User: What surface does this minibinder cover on its target, the core shell protein Gag P30 domain-containing protein from Chiloscyllium punctatum?

Target sequence: MVILGIKEAAPRSQNFVKSFEVRQEKDETPSAFLKRLKEATRKYSGMDPDNPLAEGLLKVQFVTKSWPDIQKKLQKLDGWSERQMEELLREAQKVYVKRED

Starting binder: MRRKRRRIEAPYRRIRAILREPEGNHREWIRRLIDAFSELAEHTDNPAERALLEFILKQLKRHRDSDESFEFVRGFVRELIRFLDFLRSAAN

In silico complex, binder last:
């Protein structure tokens, strides 16, 4: 009797899909949204979100899964993918704060 | 060397060539990317790679009819290709 059935039971790839389902929720700040994205990366891919490769994926998810007005702001940044995550977060927060006003 | 690696090399090379092109017809440029990524997804048997490719295709289709975002699309495809390269190397 071999244990081949065990290797079919829990493919990591099915969990990885769940990381792409995270999107900014109603009333969620950009900072809280980024925190949830980092948690999803760790949980569903097993990667440290501070890893440079994971950070590239995080930037894309942050830009494409934020609210539409935040997306538009970030899309207009020249070289957005080469900017630091902290800069992208600051720009998103500017849009978020204006909504609250 | 396995033959399924050869099945994915051509669409992969085509994607990289498309990303190097100067801005031209936006809808056609994205259509060519969609075709190449679709071919890649059909021949990929790694589920993590497939999930990433499906995400890429969804984003490309969302931007196909938008005339505003050549550099945005090129940027996100470049970042996702780097991650795809990582997934392929980690699978070996």
């Amino acid at each position: 009797m071999v244990i081949l059935g065990i290797k079919e039971a829990a493919p990591r790839s099915q969990n990885f899909v769940k990381s792409f389902e995270v999107r900014q929720e109603k009333d969620e700040t950009p900072s809280a949204f980024l925190k949830r994205l980092k948690e999803a990366t760790r949980k569903y891919s097993g990667m440290d979100p501070d890893n440079p490769l994971a950070e590239g994926l995080l930037k894309v998810q942050f830009v494409t899964k934020s609210w539409p007005d935040i997306q538009k702001k970030l899309q207009k940044l020249d070289g957005w993918s080469e900017r630091q995550m902290e800069e992208l977060l600051r720009e998103a927060q500017k849009v978020y704060v204006k909504r609250e006003d | 060397m396995r033959r399924k690696r050869r099945r994915i090399e051509a669409p992969y090379r085509r994607i990289r060539a498309i990303l190097r092109e100067p801005e031209g017809n936006h809808r056609e440029w994205i259509r060519r990317l969609i075709d190449a990524f679709s071919e890649l997804a059909e021949h990929t048997d790694n589920p993590a790679e497939r999930a990433l490719l499906e995400f890429i295709l969804k984003q490309l289709k969302r931007h196909r009819d938008s005339d505003e975002s050549f550099e945005f699309v090129r940027g996100f495809v470049r970042e996702l290709i780097r991650f795809l390269d990582f997934l392929r190397s980690a699978a070996n």

Expert: It covers a mostly helical face. The target offers nonpolar side chains there, including F16, V17, F20, L53, L57, V60, V63, W80 and the loop residue M47, alongside polar S13, Q71, Q75 and S81. The binder meets them with its third and fourth helices. Every structure here is computed, and every statement about binding is inferred from those models, with nothing measured.

User: Taking the starting binder as the incumbent, what does E68P/F76K do?

Expert: It is predicted to diminish binding. Binder E68, in a loop, only grazes target Q75, while F76, on helix 4, rests against target V60 and W80. The mutant has no reliable placement. A charge on that nonpolar patch is a plausible cause, though proline could also distort the loop.

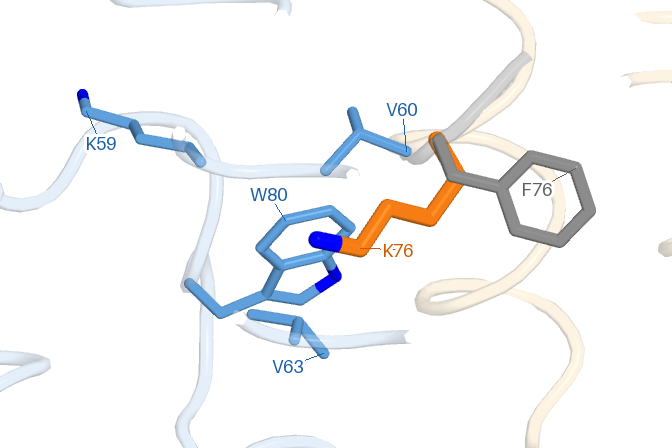
F76K laid onto the incumbent's pose near target V60 and W80, with the old side chain gray, the new one orange and target residues blue. Here and below, any dashes link polar atoms that lie close in one sampled model; the discussion ignores those that don't recur across predictions.

User: And A51M/F86W?

Expert: Predicted affinity decreases. Binder A51, on helix 3, touches target V17, and F86, on helix 4, lies against target M47 and L53. Both side chains grow, so crowding is possible, but the modelled complex is too uncertain to implicate either.

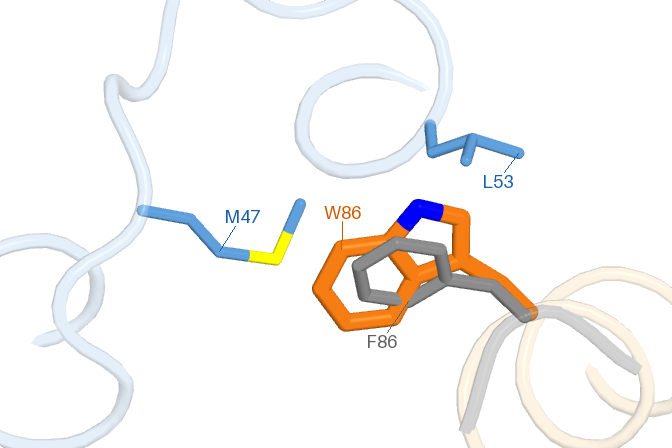
F86W superimposed on the incumbent's pose beside target M47 and L53.

User: How does A51I/F72N fare?

Expert: Its predicted affinity is lower, with no dependable docking. Binder F72, on helix 4, nestles among target V63, Q75 and W80, where a small, polar asparagine would cover less surface. Branched isoleucine may also fit poorly against target V17.

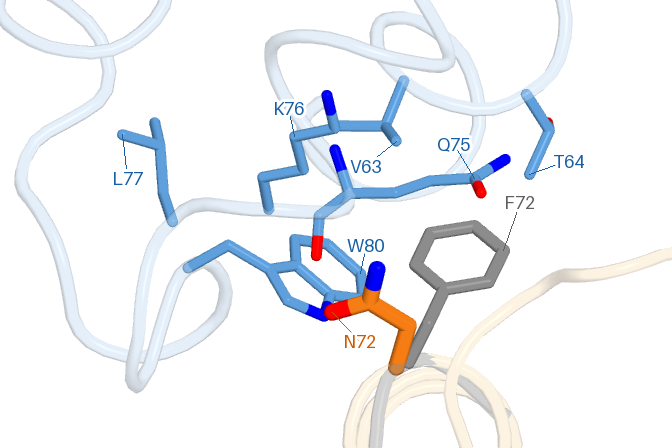
F72N placed in the incumbent's pose near target V63, Q75 and W80.

User: What about F72A/F83T?

Expert: This design is predicted to diminish binding. It removes the binder's ring beside target V63 and W80, and also the helix 4 ring that meets target F16, M47, L53 and L57. No clear binding mode remains, probably because small side chains leave those surfaces uncovered.

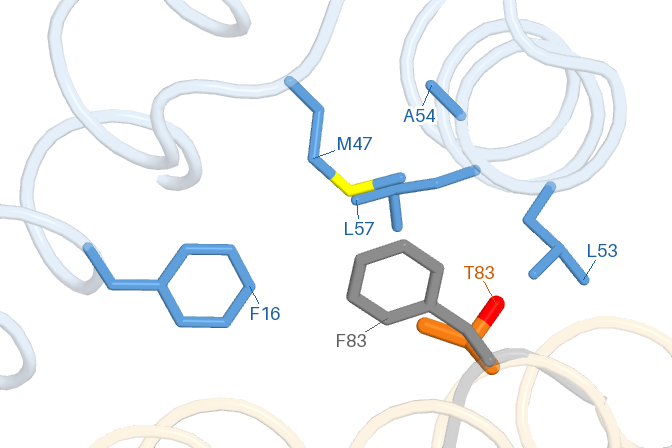
F83T overlaid on the incumbent's pose among target F16, M47, L53 and L57.

User: And F83K by itself?

Expert: Predicted affinity drops, and the binder's position becomes uncertain. This single mutation shows that binder position 83 matters. Lysine likely pays to bury its charge among target F16, M47, L53 and L57, none of which can neutralize it.

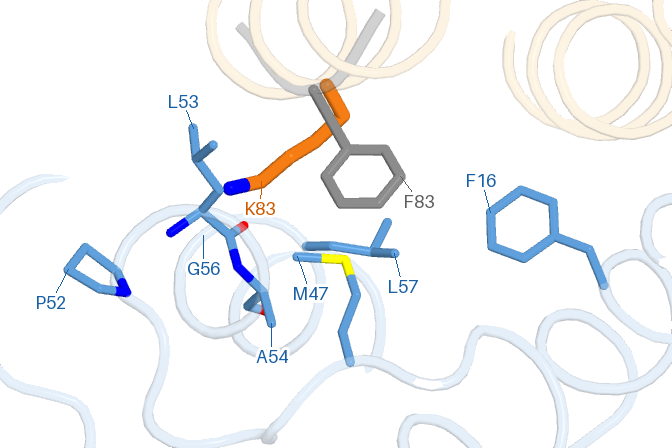
F83K set into the incumbent's pose with target F16, M47, L53 and L57.

User: What happens with E79M/L80H?

Expert: Predicted affinity is lower. On binder helix 4, E79 touches target V60 and S81, and L80 also leans on that valine. Histidine may be too polar to replace the leucine, but without a trustworthy model of the complex the two mutations cannot be separated.

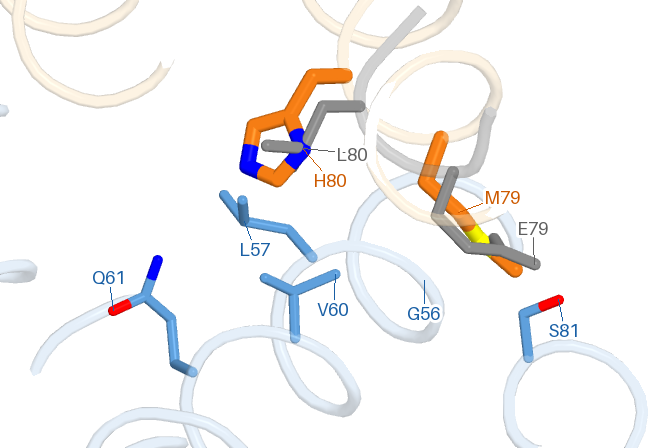
E79M/L80H near target L57, V60 and S81.

User: Does S69Q change anything?

Expert: Predicted affinity is essentially unchanged. Serine in this binder loop just brushes target Q75, whereas the longer glutamine forms a hydrogen bond with it. Such a bond may merely replace one with water. The starting binder remains the incumbent.

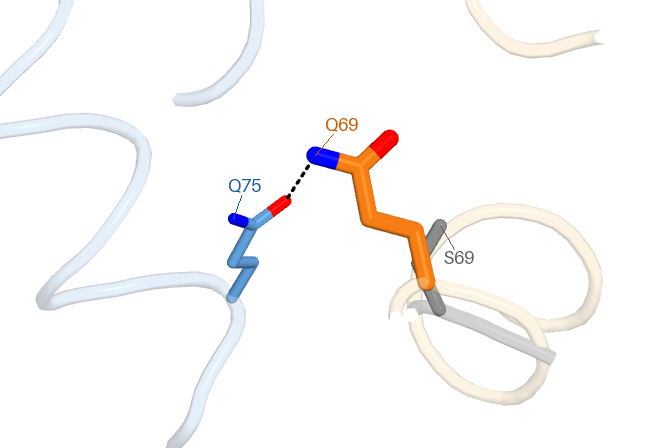
S69Q with target Q75.

User: How about F72E?

Expert: It is predicted to diminish binding, and the design finds no settled pose. Binder F72 is the only residue changed, so the loss traces to it. A carboxylate is presumably a poor substitute for a ring against target V63, Q75 and W80.

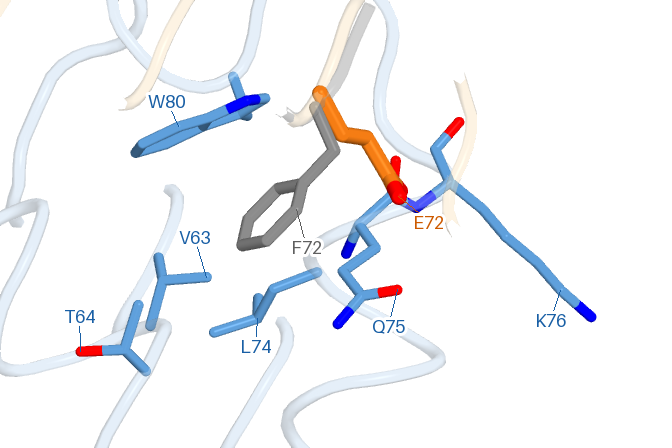
F72E mapped onto the incumbent's pose near target V63, Q75 and W80.

User: What comes of P47S/Q59W?

Expert: Predicted affinity decreases. On binder helix 3, P47 sits against target S13 and Q59 skims target T64. The mutant cannot be placed with confidence. Tryptophan might be too bulky, or serine might loosen the helix, but these modest contacts do not explain the loss.

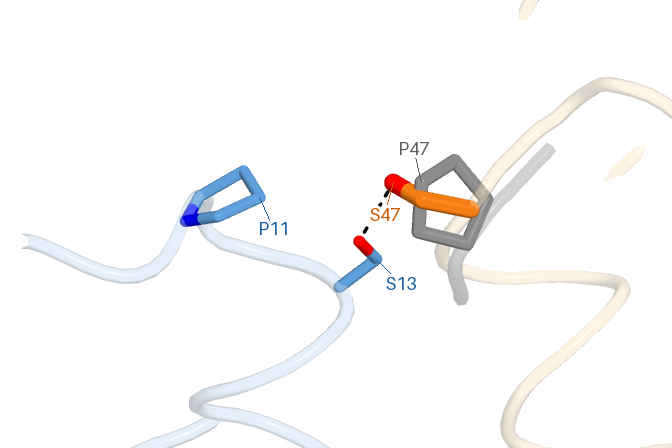
P47S near target P11 and S13.

User: And P47E/F76Y?

Expert: Predicted affinity stays about level, so neither mutation is kept. Binder Y76 preserves the contacts with target V60 and W80, suggesting that another ring is tolerated, while E47 scarcely reaches target S13. Elsewhere, binder A51 shifts from target V17 to S13, binder F55 leaves target V60, and binder R62 nears the like charge of target K65. A backbone hydrogen bond between binder S69 and target Q75 may offset some of that.

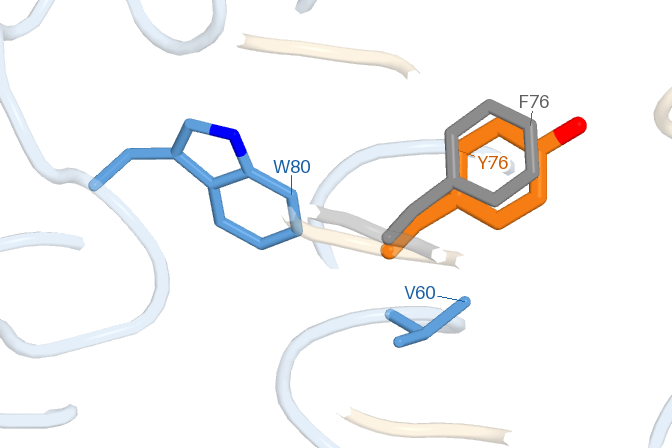
F76Y beside target V60 and W80.

User: What does F76N/E79A give?

Expert: Lower predicted affinity, and no well-defined complex. Both binder side chains shrink, likely uncovering target V60, which they share, along with target W80 and S81. Either mutation could be responsible.

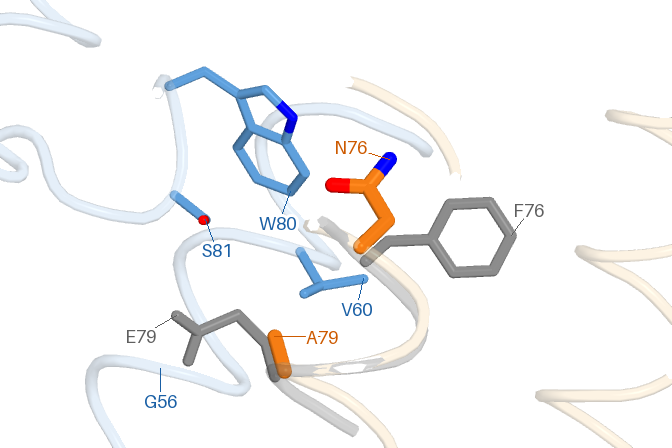
F76N/E79A laid over the incumbent's pose near target V60, W80 and S81.

User: How does P47E/E79H compare?

Expert: It is predicted to boost binding and becomes the incumbent. Binder H79 retains glutamate's contacts with target V60 and S81, adds target G56, and hydrogen bonds to the backbone of target S81. A flat ring may suit the space over a glycine. Binder E47 touches target S13 as proline did, and binder A48 gains target F16. Histidine offers the more visible explanation, but neither mutation is tested alone.

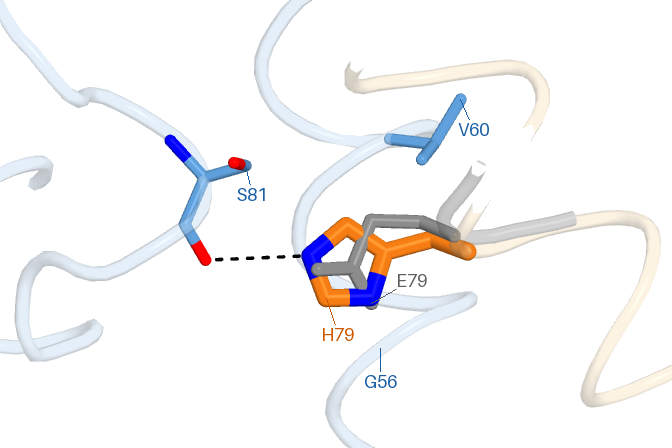
E79H with target G56, V60 and S81.

User: From that incumbent, what does R82K/F83L do?

Expert: Predicted affinity decreases. Binder position 82, on helix 4, only grazes target L53 with either side chain. Binder L83 keeps target M47 and L57 but loses F16 and L53. Binder A48, A51 and F86 also lose target F16, V17 and M47, respectively. Leucine seems too small for this site, although the lysine could contribute.

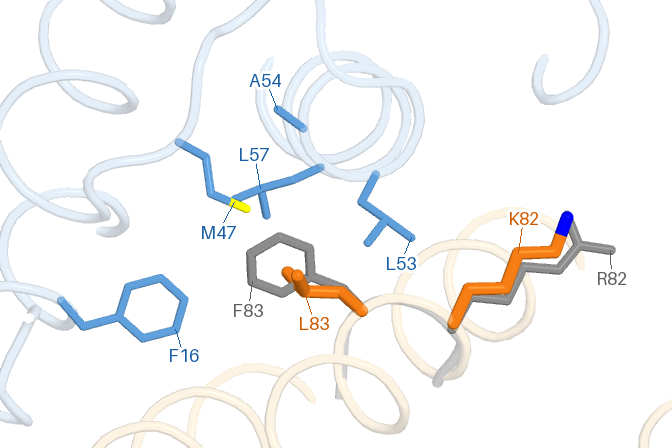
R82K/F83L near target F16, M47, L53 and L57.

User: And F86Q?

Expert: This mutation is predicted to diminish binding, leaving the binder without a convincing placement. Its F86 covers target M47 and L53, and a polar amide probably cannot shield those greasy side chains as a ring does.

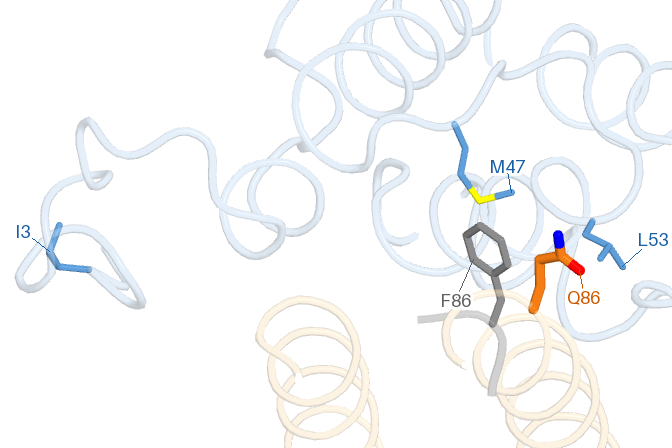
F86Q beside target I3, M47 and L53.

User: What about L52N/H79K?

Expert: Predicted affinity is much lower, and no reliable pose emerges. Binder L52, on helix 3, lies against target F20, an unlikely partner for asparagine. Lysine meanwhile replaces the histidine that meets target G56 and V60 and bonds to the backbone of S81. Both changes could hurt, in unknown proportions.

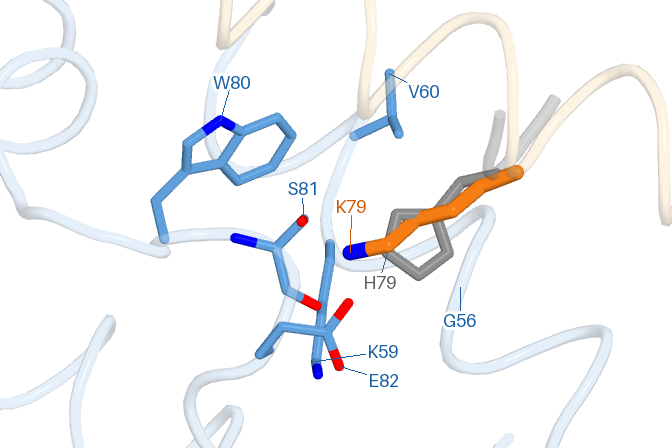
H79K superimposed on the incumbent's pose near target G56, V60 and S81.

User: What does F86W do on its own?

Expert: Predicted affinity increases, making this the new incumbent. Binder W86 keeps target M47 and L53 and extends to target P11, while binder L80 gains target L57. The larger ring probably covers more nonpolar surface. That casts suspicion on A51M in the earlier A51M/F86W design, although the background now also includes P47E/E79H.

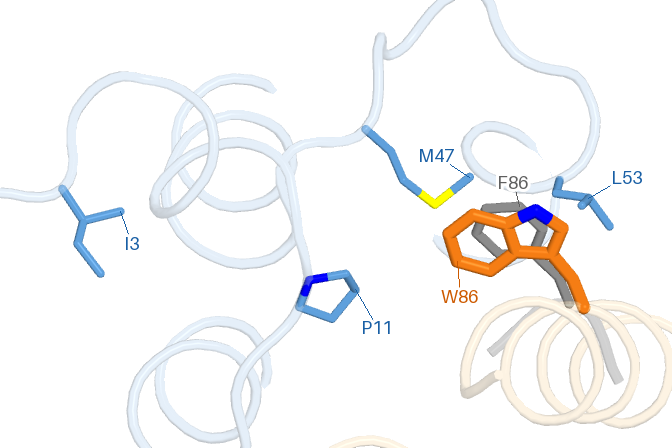
F86W with target I3, P11, M47 and L53.

User: How does R82Y/F83L turn out?

Expert: It is predicted to diminish binding sharply, with the docking left unresolved. Leucine again replaces the binder ring that spans target F16, M47, L53 and L57, and tyrosine adds bulk where arginine only brushed target L53. Both designs with F83L lose ground, but the steeper fall here could reflect the tyrosine or the changed background.

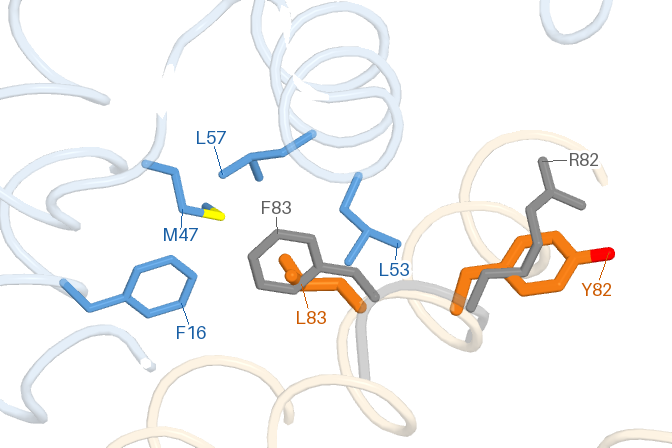
R82Y/F83L among target F16, M47, L53 and L57.

User: And I30V/F76M?

Expert: Predicted affinity is higher, and this design takes over as incumbent. Binder position 30, on helix 2, has no lasting target contact before or after. Binder M76 meets target V60 and W80, just as phenylalanine did. Binder E47 slips from target S13, and binder W86 and L87 leave target P11, so the contacts do not explain the gain. Flexible methionine may fit more comfortably, or valine may adjust the binder's own fold.

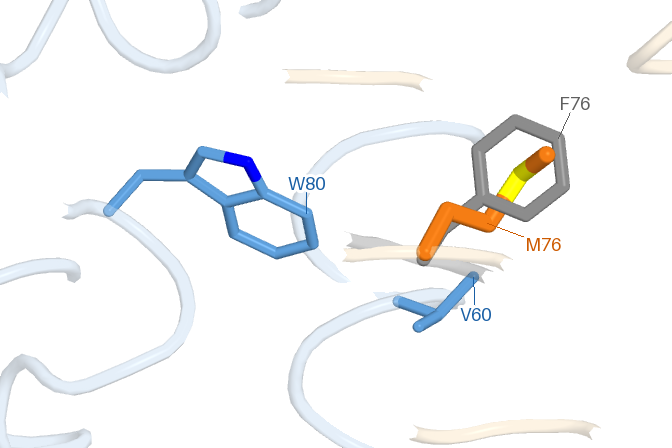
F76M beside target V60 and W80.

User: What is the effect of E47R/L80F?

Expert: Predicted affinity decreases greatly. Binder position 47 trades a faint touch on target Q14 for faint ones on S13 and V17. Binder L80 fits against target L57 and V60, whereas F80 loses the valine and hardly reaches the leucine. New contacts from binder L52 to target F16 and binder L87 to target P11 do not compensate, nor does a backbone hydrogen bond between binder F72 and target W80. The ring may be the wrong shape, though the charge reversal could matter too.

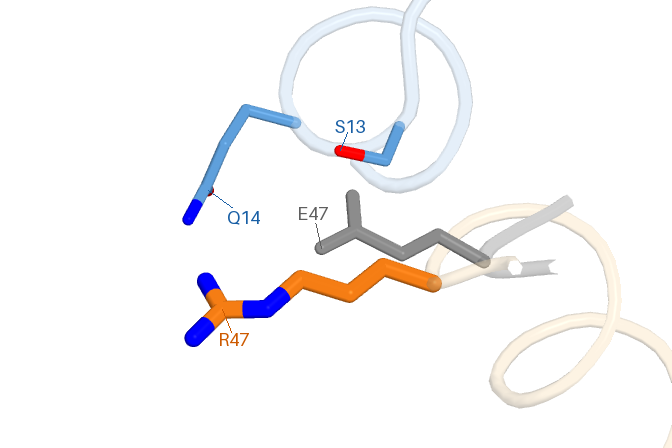
E47R near target S13 and Q14.

User: Which design is best overall?

Expert: The incumbent, carrying I30V/P47E/F76M/E79H/F86W. Its predicted affinity is much higher than the starting binder's, and its interface is modelled with confidence.

Final binder: MRRKRRRIEAPYRRIRAILREPEGNHREWVRRLIDAFSELAEHTDNEAERALLEFILKQLKRHRDSDESFEFVRGMVRHLIRFLDWLRSAAN

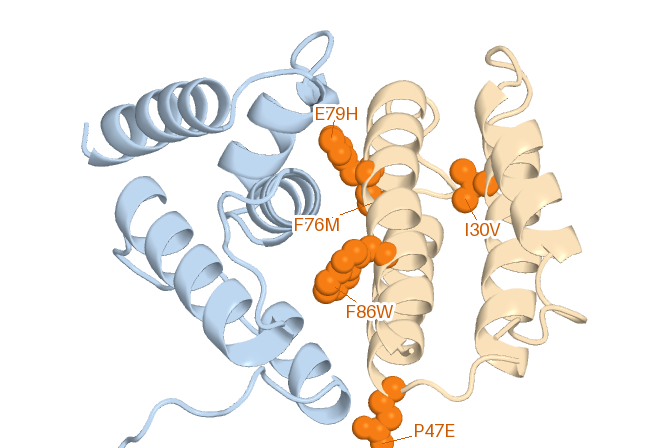
The whole final complex, with the target pale blue, the binder pale orange and side chains that differ from the start as orange spheres.

User: So what does this target want from a binder?

Expert: The predictions favor a largely nonpolar face on binder helix 4. Single mutations give the clearest evidence, supporting binder F72 against target V63, Q75 and W80, binder F83 against target F16, M47, L53 and L57, and a large ring at binder position 86 over target M47 and L53, with tryptophan preferred to phenylalanine.

Paired mutations give more tentative support for methionine or an aromatic at binder position 76 against target V60 and W80, histidine at binder position 79 over target G56 and S81, and leucine at binder position 80 against target L57 and V60. Binder helix 3 completes the modelled interface, with small A48 and A51 along target S13, F16 and V17, nonpolar L52 and F55 on target F20, and R62 hydrogen bonded to target Q71.

The predictions argue against charged or polar replacements for the binder's rings at 72, 83 and 86. Less firmly, they discourage lysine or asparagine at binder position 76, a smaller side chain at 83, and extra bulk at 51 or 80. An added contact is not enough by itself, as the hydrogen bond from binder Q69 shows, so the favored course is to keep the target's nonpolar patches covered with side chains that match their shape.